# Designing a minibinder against a DUF1508 domain-containing protein

Target, from Actinomycetes: MTVGSRIVFMRFATARSPKLQLWIDHFDRVVGHGPRVVNSVASGLDECIVVWHLVSANNRMLARSANLYERFEDAQKDALAASGSTASREIVLTSHQRRGEYGWYSTLDGEVEMICARWYGTERDRRNAIELAELSLFSSQLGAGARPIDPEVHRGHHEHVTQ

Starting binder: DPDYIPVNVDDDTADGAYNIVELTDADFAKLGTDKTATFRLYKTDGSYVDLTVNTDEPGPILVEASDLRQ

A model of the two together, with the target as the first chain:
Amino acid sequence: MTVGSRIVFMRFATARSPKLQLWIDHFDRVVGHGPRVVNSVASGLDECIVVWHLVSANNRMLARSANLYERFEDAQKDALAASGSTASREIVLTSHQRRGEYGWYSTLDGEVEMICARWYGTERDRRNAIELAELSLFSSQLGAGARPIDPEVHRGHHEHVTQ
Amino acid sequence: DPDYIPVNVDDDTADGAYNIVELTDADFAKLGTDKTATFRLYKTDGSYVDLTVNTDEPGPILVEASDLRQ
Repeated sequence: MTVGSRIVFMRFATARSPKLQLWIDHFDRVVGHGPRVVNSVASGLDECIVVWHLVSANNRMLARSANLYERFEDAQKDALAASGSTASREIVLTSHQRRGEYGWYSTLDGEVEMICARWYGTERDRRNAIELAELSLFSSQLGAGARPIDPEVHRGHHEHVTQ
Repeated sequence: DPDYIPVNVDDDTADGAYNIVELTDADFAKLGTDKTATFRLYKTDGSYVDLTVNTDEPGPILVEASDLRQ
């Protein structure tokens, strides 16, 4: 029922991106361990990393993908599965009582699917955020490709020496 | 006391790039009853574009490349 919600795909220029490290740190705080890289074959730190976000019609970030992806097609596959299924999804509530912070993540078929976009100051705000995320996820329109979220190294400079 | 939240965007030169801006708890608390925030997005050349967002809570907000034009 949430018209205009969508899933967008974001590309970090390399696995060393400082913005990607902040993403990983947030995931670790919410879930309690690091995210996995789907179908990883990377042996170098120069590989691009893709993630997806659930975004409301007014551009609020509602949720983040759980996984990191080296390939857009793998991110697209998982986002499609998330947007098309309510079966077997479980919501896991997390909190840091000393900080008064409330978070959440979901699992789909026992695997972490998506996590909260931020920590919430009350359990009520967390509950409302979960409800909006679940409502918005259903039939969300997927972006056509991944777009950069950080400055890129110029890729063509290394290739042109003898042409 | 400007009526806007100044933000420097760090990727306004790549075609189609995304940026994420944060509506902090402090800035959210200053909003009026209509819950409308105006961000002044400063590009790398020093020019800016204003982005107005209506929201009931603080948190991260997506800025698309089209939001940086005009």

All structures and binding outcomes here are computed by a model rather than measured.

## Val53→Tyr/Glu64→Leu

Would Val53→Tyr/Glu64→Leu be a step backward from the baseline, the best binder so far?

Yes, predicted binding worsens greatly. Binder Val53 only grazes target Asn58, while binder Glu64 forms a salt bridge with target Arg6 that leucine cannot make. The mutant has no reliable placement on the target, and either mutation could be responsible.

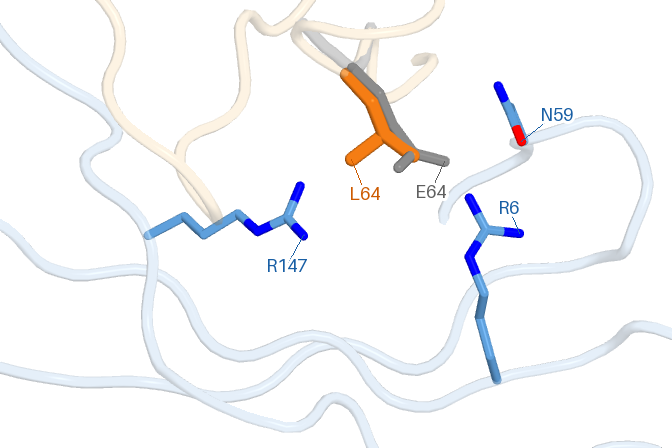
Glu64→Leu near target Arg6, Asn59 and Arg147, with the old side chain gray, the new one orange and target residues blue. The close-ups each come from a single predicted structure, whose polar contacts are dashed; only those that persist from model to model count as bonds in the text.

## Asp12→Asn/Ala17→Gly

Would Asp12→Asn/Ala17→Gly bind any differently from the baseline?

Yes, more strongly in the model. Helix position 12 goes from no lasting contact to brushing target Pro151. Loop position 17 trades its packing against target Pro148 for light contact with Arg147 and Pro148. Removing a negative charge may help near the target's Asp150 and Glu152, or glycine may relax the loop. Both mutations join the baseline.

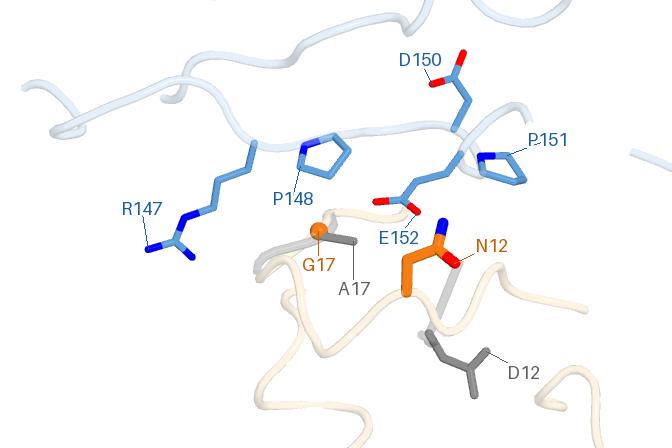
Asp12→Asn/Ala17→Gly near target Arg147, Pro148 and Asp150 to Glu152.

## Pro58→Arg

Should I prioritize Pro58→Arg when choosing binders to make?

No, predicted binding falls sharply. This loop proline rests against target Arg118, whereas arginine finds no stable partner, perhaps repelled by the like charge. The binder shifts, losing the salt bridges from its Asp10 and Asp25 to target Lys19 and Arg118.

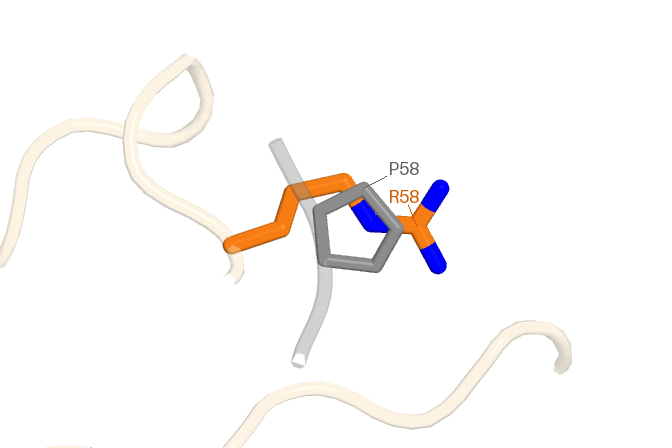
Pro58→Arg, with no target residue close enough to draw.

## Pro58→Gln

Would the Pro58→Gln mutant bind less well than the baseline?

No, it is expected to bind about as well. Glutamine leaves target Arg118 to lie against Tyr120 and hydrogen-bond with Asp125. Hydrogen bonds to target Asn58 and Asn59 disappear elsewhere, so gains and losses may cancel. The baseline keeps proline.

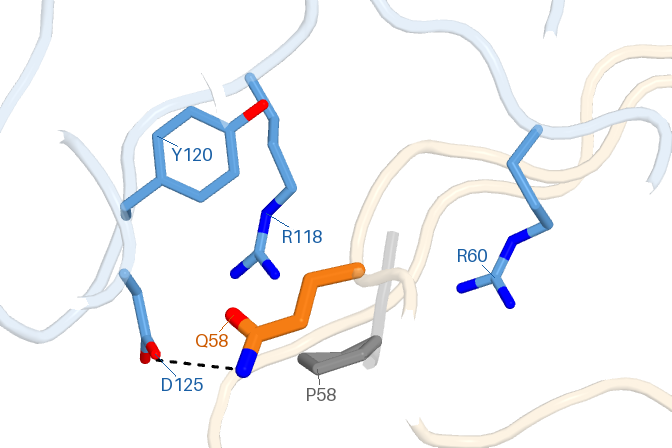
Pro58→Gln near target Arg60, Arg118, Tyr120 and Asp125.

## Gly16→Ser

What is the call on Gly16→Ser: keep, cut or indifferent?

Keep; predicted binding improves, and serine enters the baseline. Glycine only skims target Arg147, and serine adds just a light touch on Pro148. More happens nearby: binder Asn12 now hydrogen-bonds to the backbone of target Asp150 and meets Glu152, while binder Thr13 settles against target Ile149. Being less flexible than glycine, serine may steady the loop and seat the adjoining helix, outweighing lost hydrogen bonds to target Asn58 and Asn59.

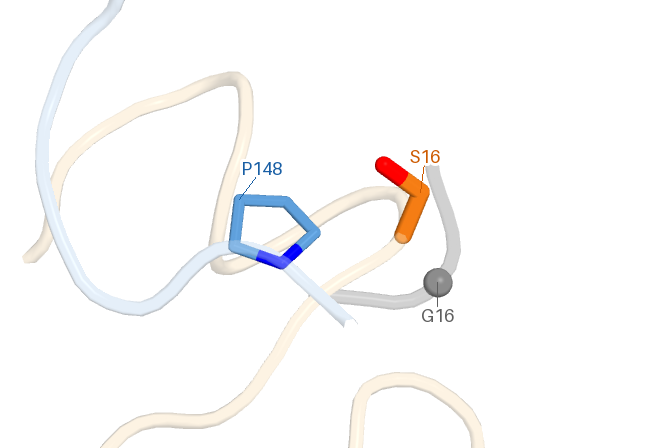
Gly16→Ser beside target Pro148.

## Pro60→Ile

How should Pro60→Ile rank against the baseline?

Below it in predicted binding. Binder Pro60 sits in a strand, sharing a backbone hydrogen bond with target Met61 and nestling against Met61 and Arg118. The mutant docks differently, with isoleucine against target Met10 and Arg147 and its backbone paired with Pro148 and Asp150. Proline may help select the original alignment.

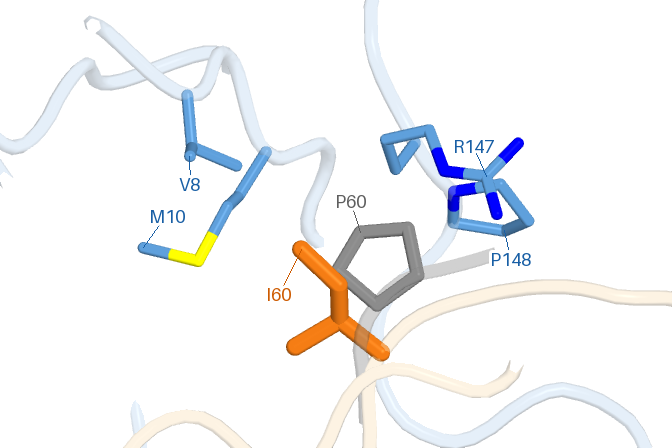
Pro60→Ile near target Val8, Met10, Arg147 and Pro148.

## Asp10→Glu

Would Asp10→Glu set this binder back?

Yes, computed binding worsens. Both acids bridge to target Lys19 and touch Pro151, but binder Asn12 and Thr13 lose contacts with target Ile149, Asp150 and Glu152. The longer side chain may nudge the neighboring helix out of place.

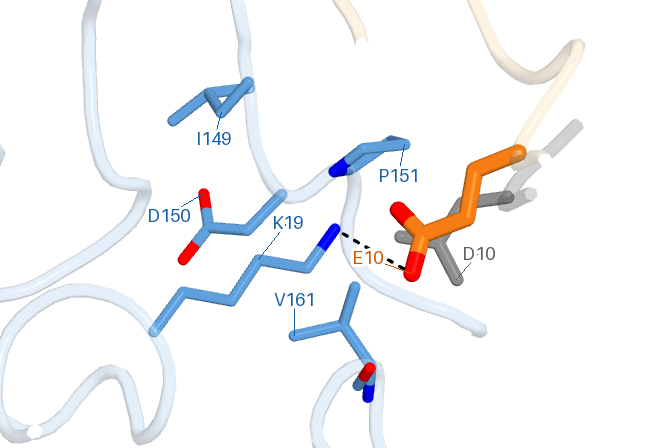
Asp10→Glu near target Lys19, Asp150 and Pro151.

## Pro58→Glu/Ile61→Asp

Would Pro58→Glu/Ile61→Asp change how the binder holds the target?

Yes, it is predicted to hold far more weakly. In this baseline, Pro58 grazes target Arg118 and Ile61 leans on target Asn59. The mutant finds no dependable fit. Aspartate is a poor strand former and may disturb backbone pairing, though the two mutations cannot be separated.

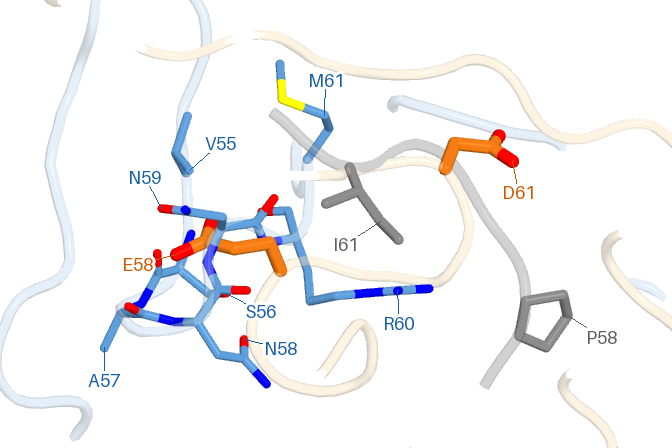
Pro58→Glu/Ile61→Asp near target Val55 to Met61.

## Glu57→Phe/Leu62→Glu

Does Glu57→Phe/Leu62→Glu deserve priority?

No, expected binding drops steeply. Binder Glu57 forms a salt bridge with target Arg60, and binder Leu62 covers target Val8, Val55 and Met61. The mutant removes that charge pair and offers an acid to a hydrophobic patch. Either could explain why no credible complex emerges.

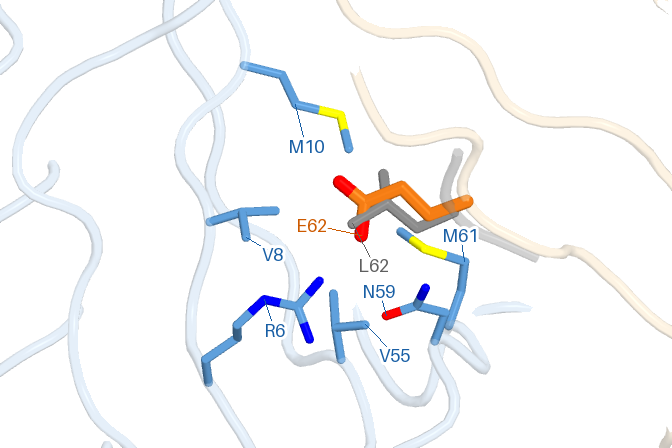
Leu62→Glu near target Val8, Val55 and Met61.

## Tyr18→Ala/Ala37→Lys

Would Tyr18→Ala/Ala37→Lys bind less well than the baseline?

Yes, much less well in the model. Binder Tyr18, in a strand, lies across target Val8, Met10 and Arg147 and bonds to the backbone of Pro148. The mutant shifts, putting Ala18 beside target Met61 and Arg118. Position 37 makes no lasting target contact in either design, so the missing ring is the likelier, though unproven, cause.

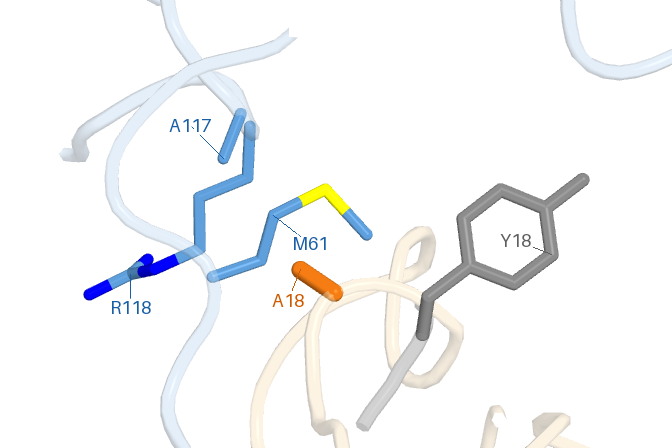
Tyr18→Ala near target Met61, Ala117 and Arg118.

## Gly59→Phe

Is Gly59→Phe one to keep, cut or shrug at?

Cut; predicted binding is far worse. This loop glycine only brushes target Arg118, yet phenylalanine leaves the binder without a well-defined placement. The loop may need glycine's unusual backbone angles or lack room for a ring.

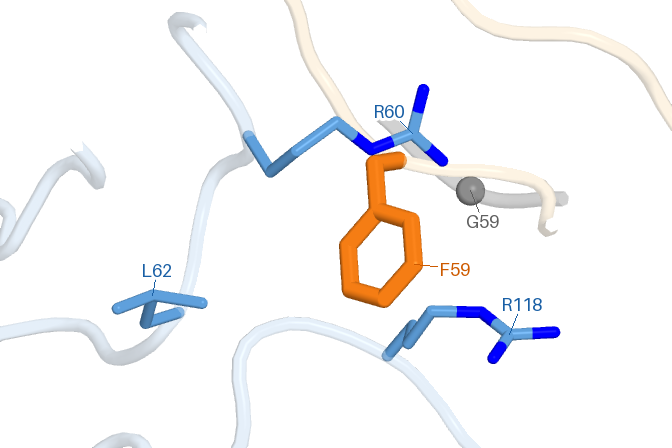
Gly59→Phe near target Arg60, Leu62 and Arg118.

## Tyr18→Phe/Ile61→Leu

Where does Tyr18→Phe/Ile61→Leu stand against the baseline?

Far below it in computed binding. Phenylalanine keeps all of tyrosine's target partners, while position 61 moves from target Asn59 to Arg60. Binder Asn12 loses its hold on target Asp150, Pro151 and Glu152. The small changes at the mutated sites do not readily explain so large a drop.

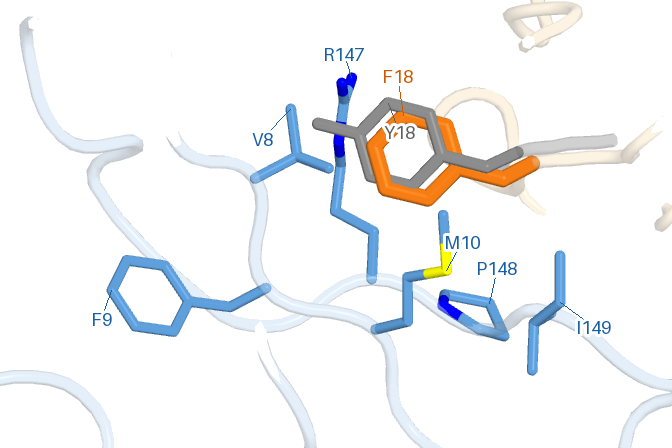
Tyr18→Phe near target Val8, Met10, Arg147 and Pro148.

## Asp10→Arg/Ile61→Asn

Would Asp10→Arg/Ile61→Asn be a step backward?

Yes, a large one by prediction. Arginine reverses the charge that pairs with target Lys19, and asparagine replaces the strand-favoring isoleucine beside target Asn59. Both are plausible liabilities, and the model cannot place the mutant with any certainty.

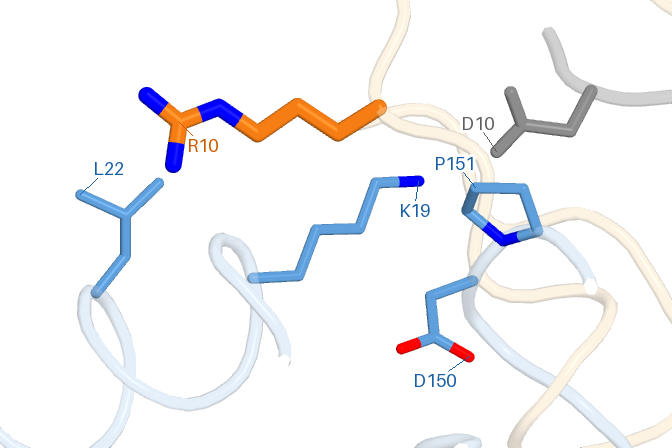
Asp10→Arg near target Lys19, Asp150 and Pro151.

## Tyr18→Asp/Ile61→Val

Would Tyr18→Asp/Ile61→Val make any difference to binding?

Yes, modelled binding is far weaker. Asp18 keeps the backbone bond to target Pro148 and gains a salt bridge with Arg147, but leaves Val8 and Met10. The smaller Val61 only skims target Asn59 and Met61. The new charge pair apparently cannot repay the packing lost across these sites.

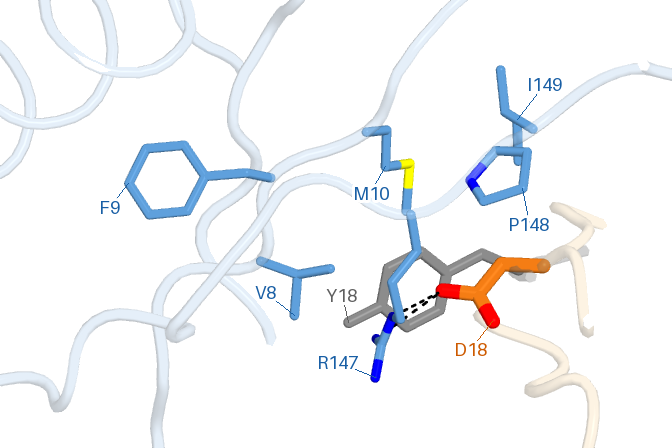
Tyr18→Asp near target Val8, Met10 and Arg147.

## Pro58→Ile

Should Pro58→Ile go high on the list to make?

No, predicted binding falls heavily. Isoleucine trades a light touch on target Arg118 for packing against Tyr120, and binder Asn12 lets go of target Asp150 and Glu152. Charge alone therefore cannot explain this position. Glutamine, tolerated in an earlier baseline, also hydrogen-bonded to target Asp125, which may have compensated for losing proline's rigidity.

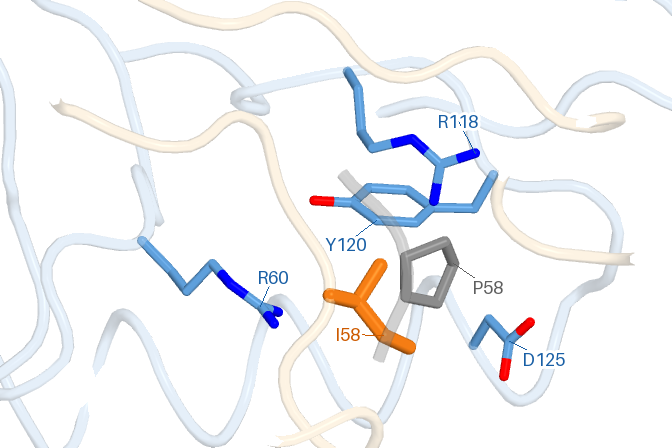
Pro58→Ile near target Arg118, Tyr120 and Asp125.

## Gly17→Leu

Would Gly17→Leu bind less well than the baseline?

Yes, the model has it binding less well. Where glycine grazes target Arg147 and Pro148, leucine presses against Pro148, Ile149 and Asp150. Binder Asn12 and Thr13 lose contacts along that same loop, suggesting that the added bulk crowds them out.

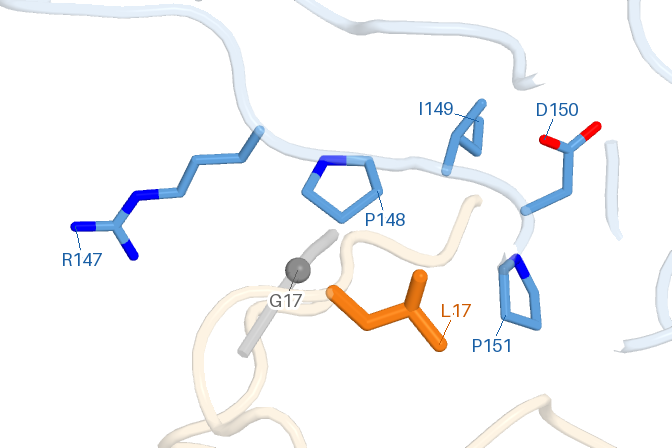
Gly17→Leu beside target Arg147 to Pro151.

## Asn19→Phe

Keep, cut or indifferent on Asn19→Phe?

Cut; expected binding worsens greatly. This strand asparagine lightly touches target Ile149, and phenylalanine merely brushes Asp150. The binder shifts, gaining a salt bridge from its Glu57 to target Arg118 but losing its links to target Lys19 and the Asp150 backbone. The ring may not fit the original arrangement.

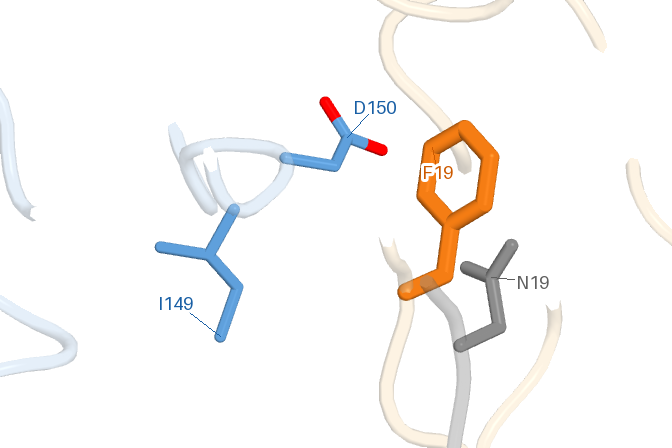
Asn19→Phe near target Ile149 and Asp150.

## Pro60→Arg

How should Pro60→Arg be ranked against the baseline?

Far below it in predicted binding. Arginine replaces the compact ring lying against target Met61 and Arg118, and no convincing complex forms. Nearby target arginines may repel it, but isoleucine also fared poorly, so proline's shape probably matters too.

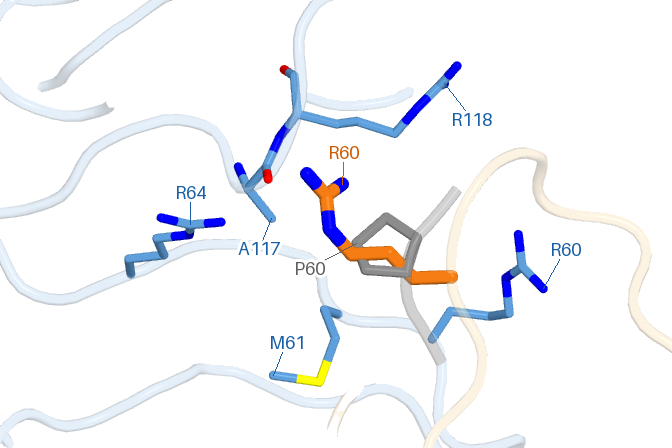
Pro60→Arg near target Arg60, Met61, Arg64 and Arg118.

## Ile61→Leu

Would Ile61→Leu alone be a step backward?

Yes, predicted binding worsens. Firm contact with target Asn59 gives way to glancing contacts from Asn58 to Met61. Isoleucine branches closer to the backbone, which may suit this strand better. The drop is smaller than with Tyr18→Phe/Ile61→Leu, suggesting that removing tyrosine's hydroxyl adds a cost in that pair.

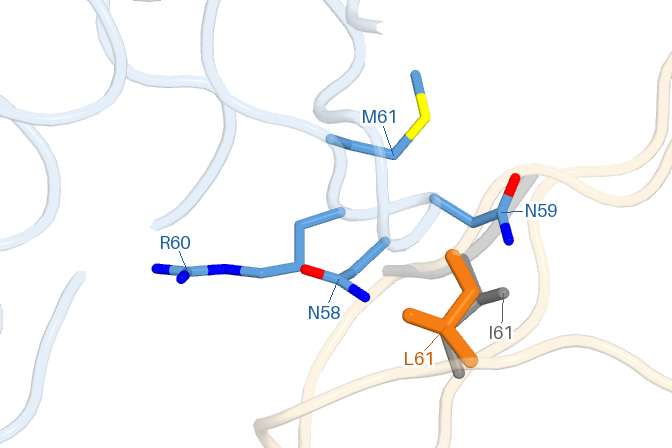
Ile61→Leu beside target Asn58 to Met61.

## The final design

The best design carries Asp12→Asn/Gly16→Ser/Ala17→Gly and is predicted to bind far better than the starting binder, with a confidently modelled interface.

Final binder: DPDYIPVNVDDNTADSGYNIVELTDADFAKLGTDKTATFRLYKTDGSYVDLTVNTDEPGPILVEASDLRQ

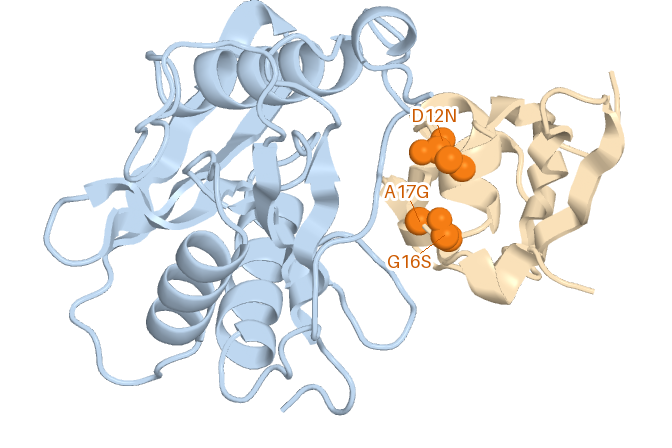
The final complex, target pale blue and binder pale orange, with side chains that differ from the start as orange spheres.

## What this target wants

The predictions favor a hydrophobic center held by backbone pairing, with binder Tyr18, Ile20 and Leu62 covering target Val8, Met10, Val55 and Met61. Binder Pro60, Ile61 and Leu62 run along target Asn59 to Met61, where proline and isoleucine are preferred to the substitutes tried.

Around this center, the modelled interface pairs binder acids with target bases: Asp10 with Lys19, Asp25 with Arg118, Glu57 with Arg60, and Glu64 with Arg6 and Arg147. Only Asp10 was changed alone, and the shorter acid is preferred. Ile20 and Asp25 were never varied.

Along target Pro148 to Glu152, the predictions favor binder Asn12 and Thr13, with small Ser16 and Gly17 nearby. They disfavor bulky hydrophobic side chains at binder positions 17, 19 and 59, arginine or isoleucine at 58 and 60, and combinations that strip the ring from position 18.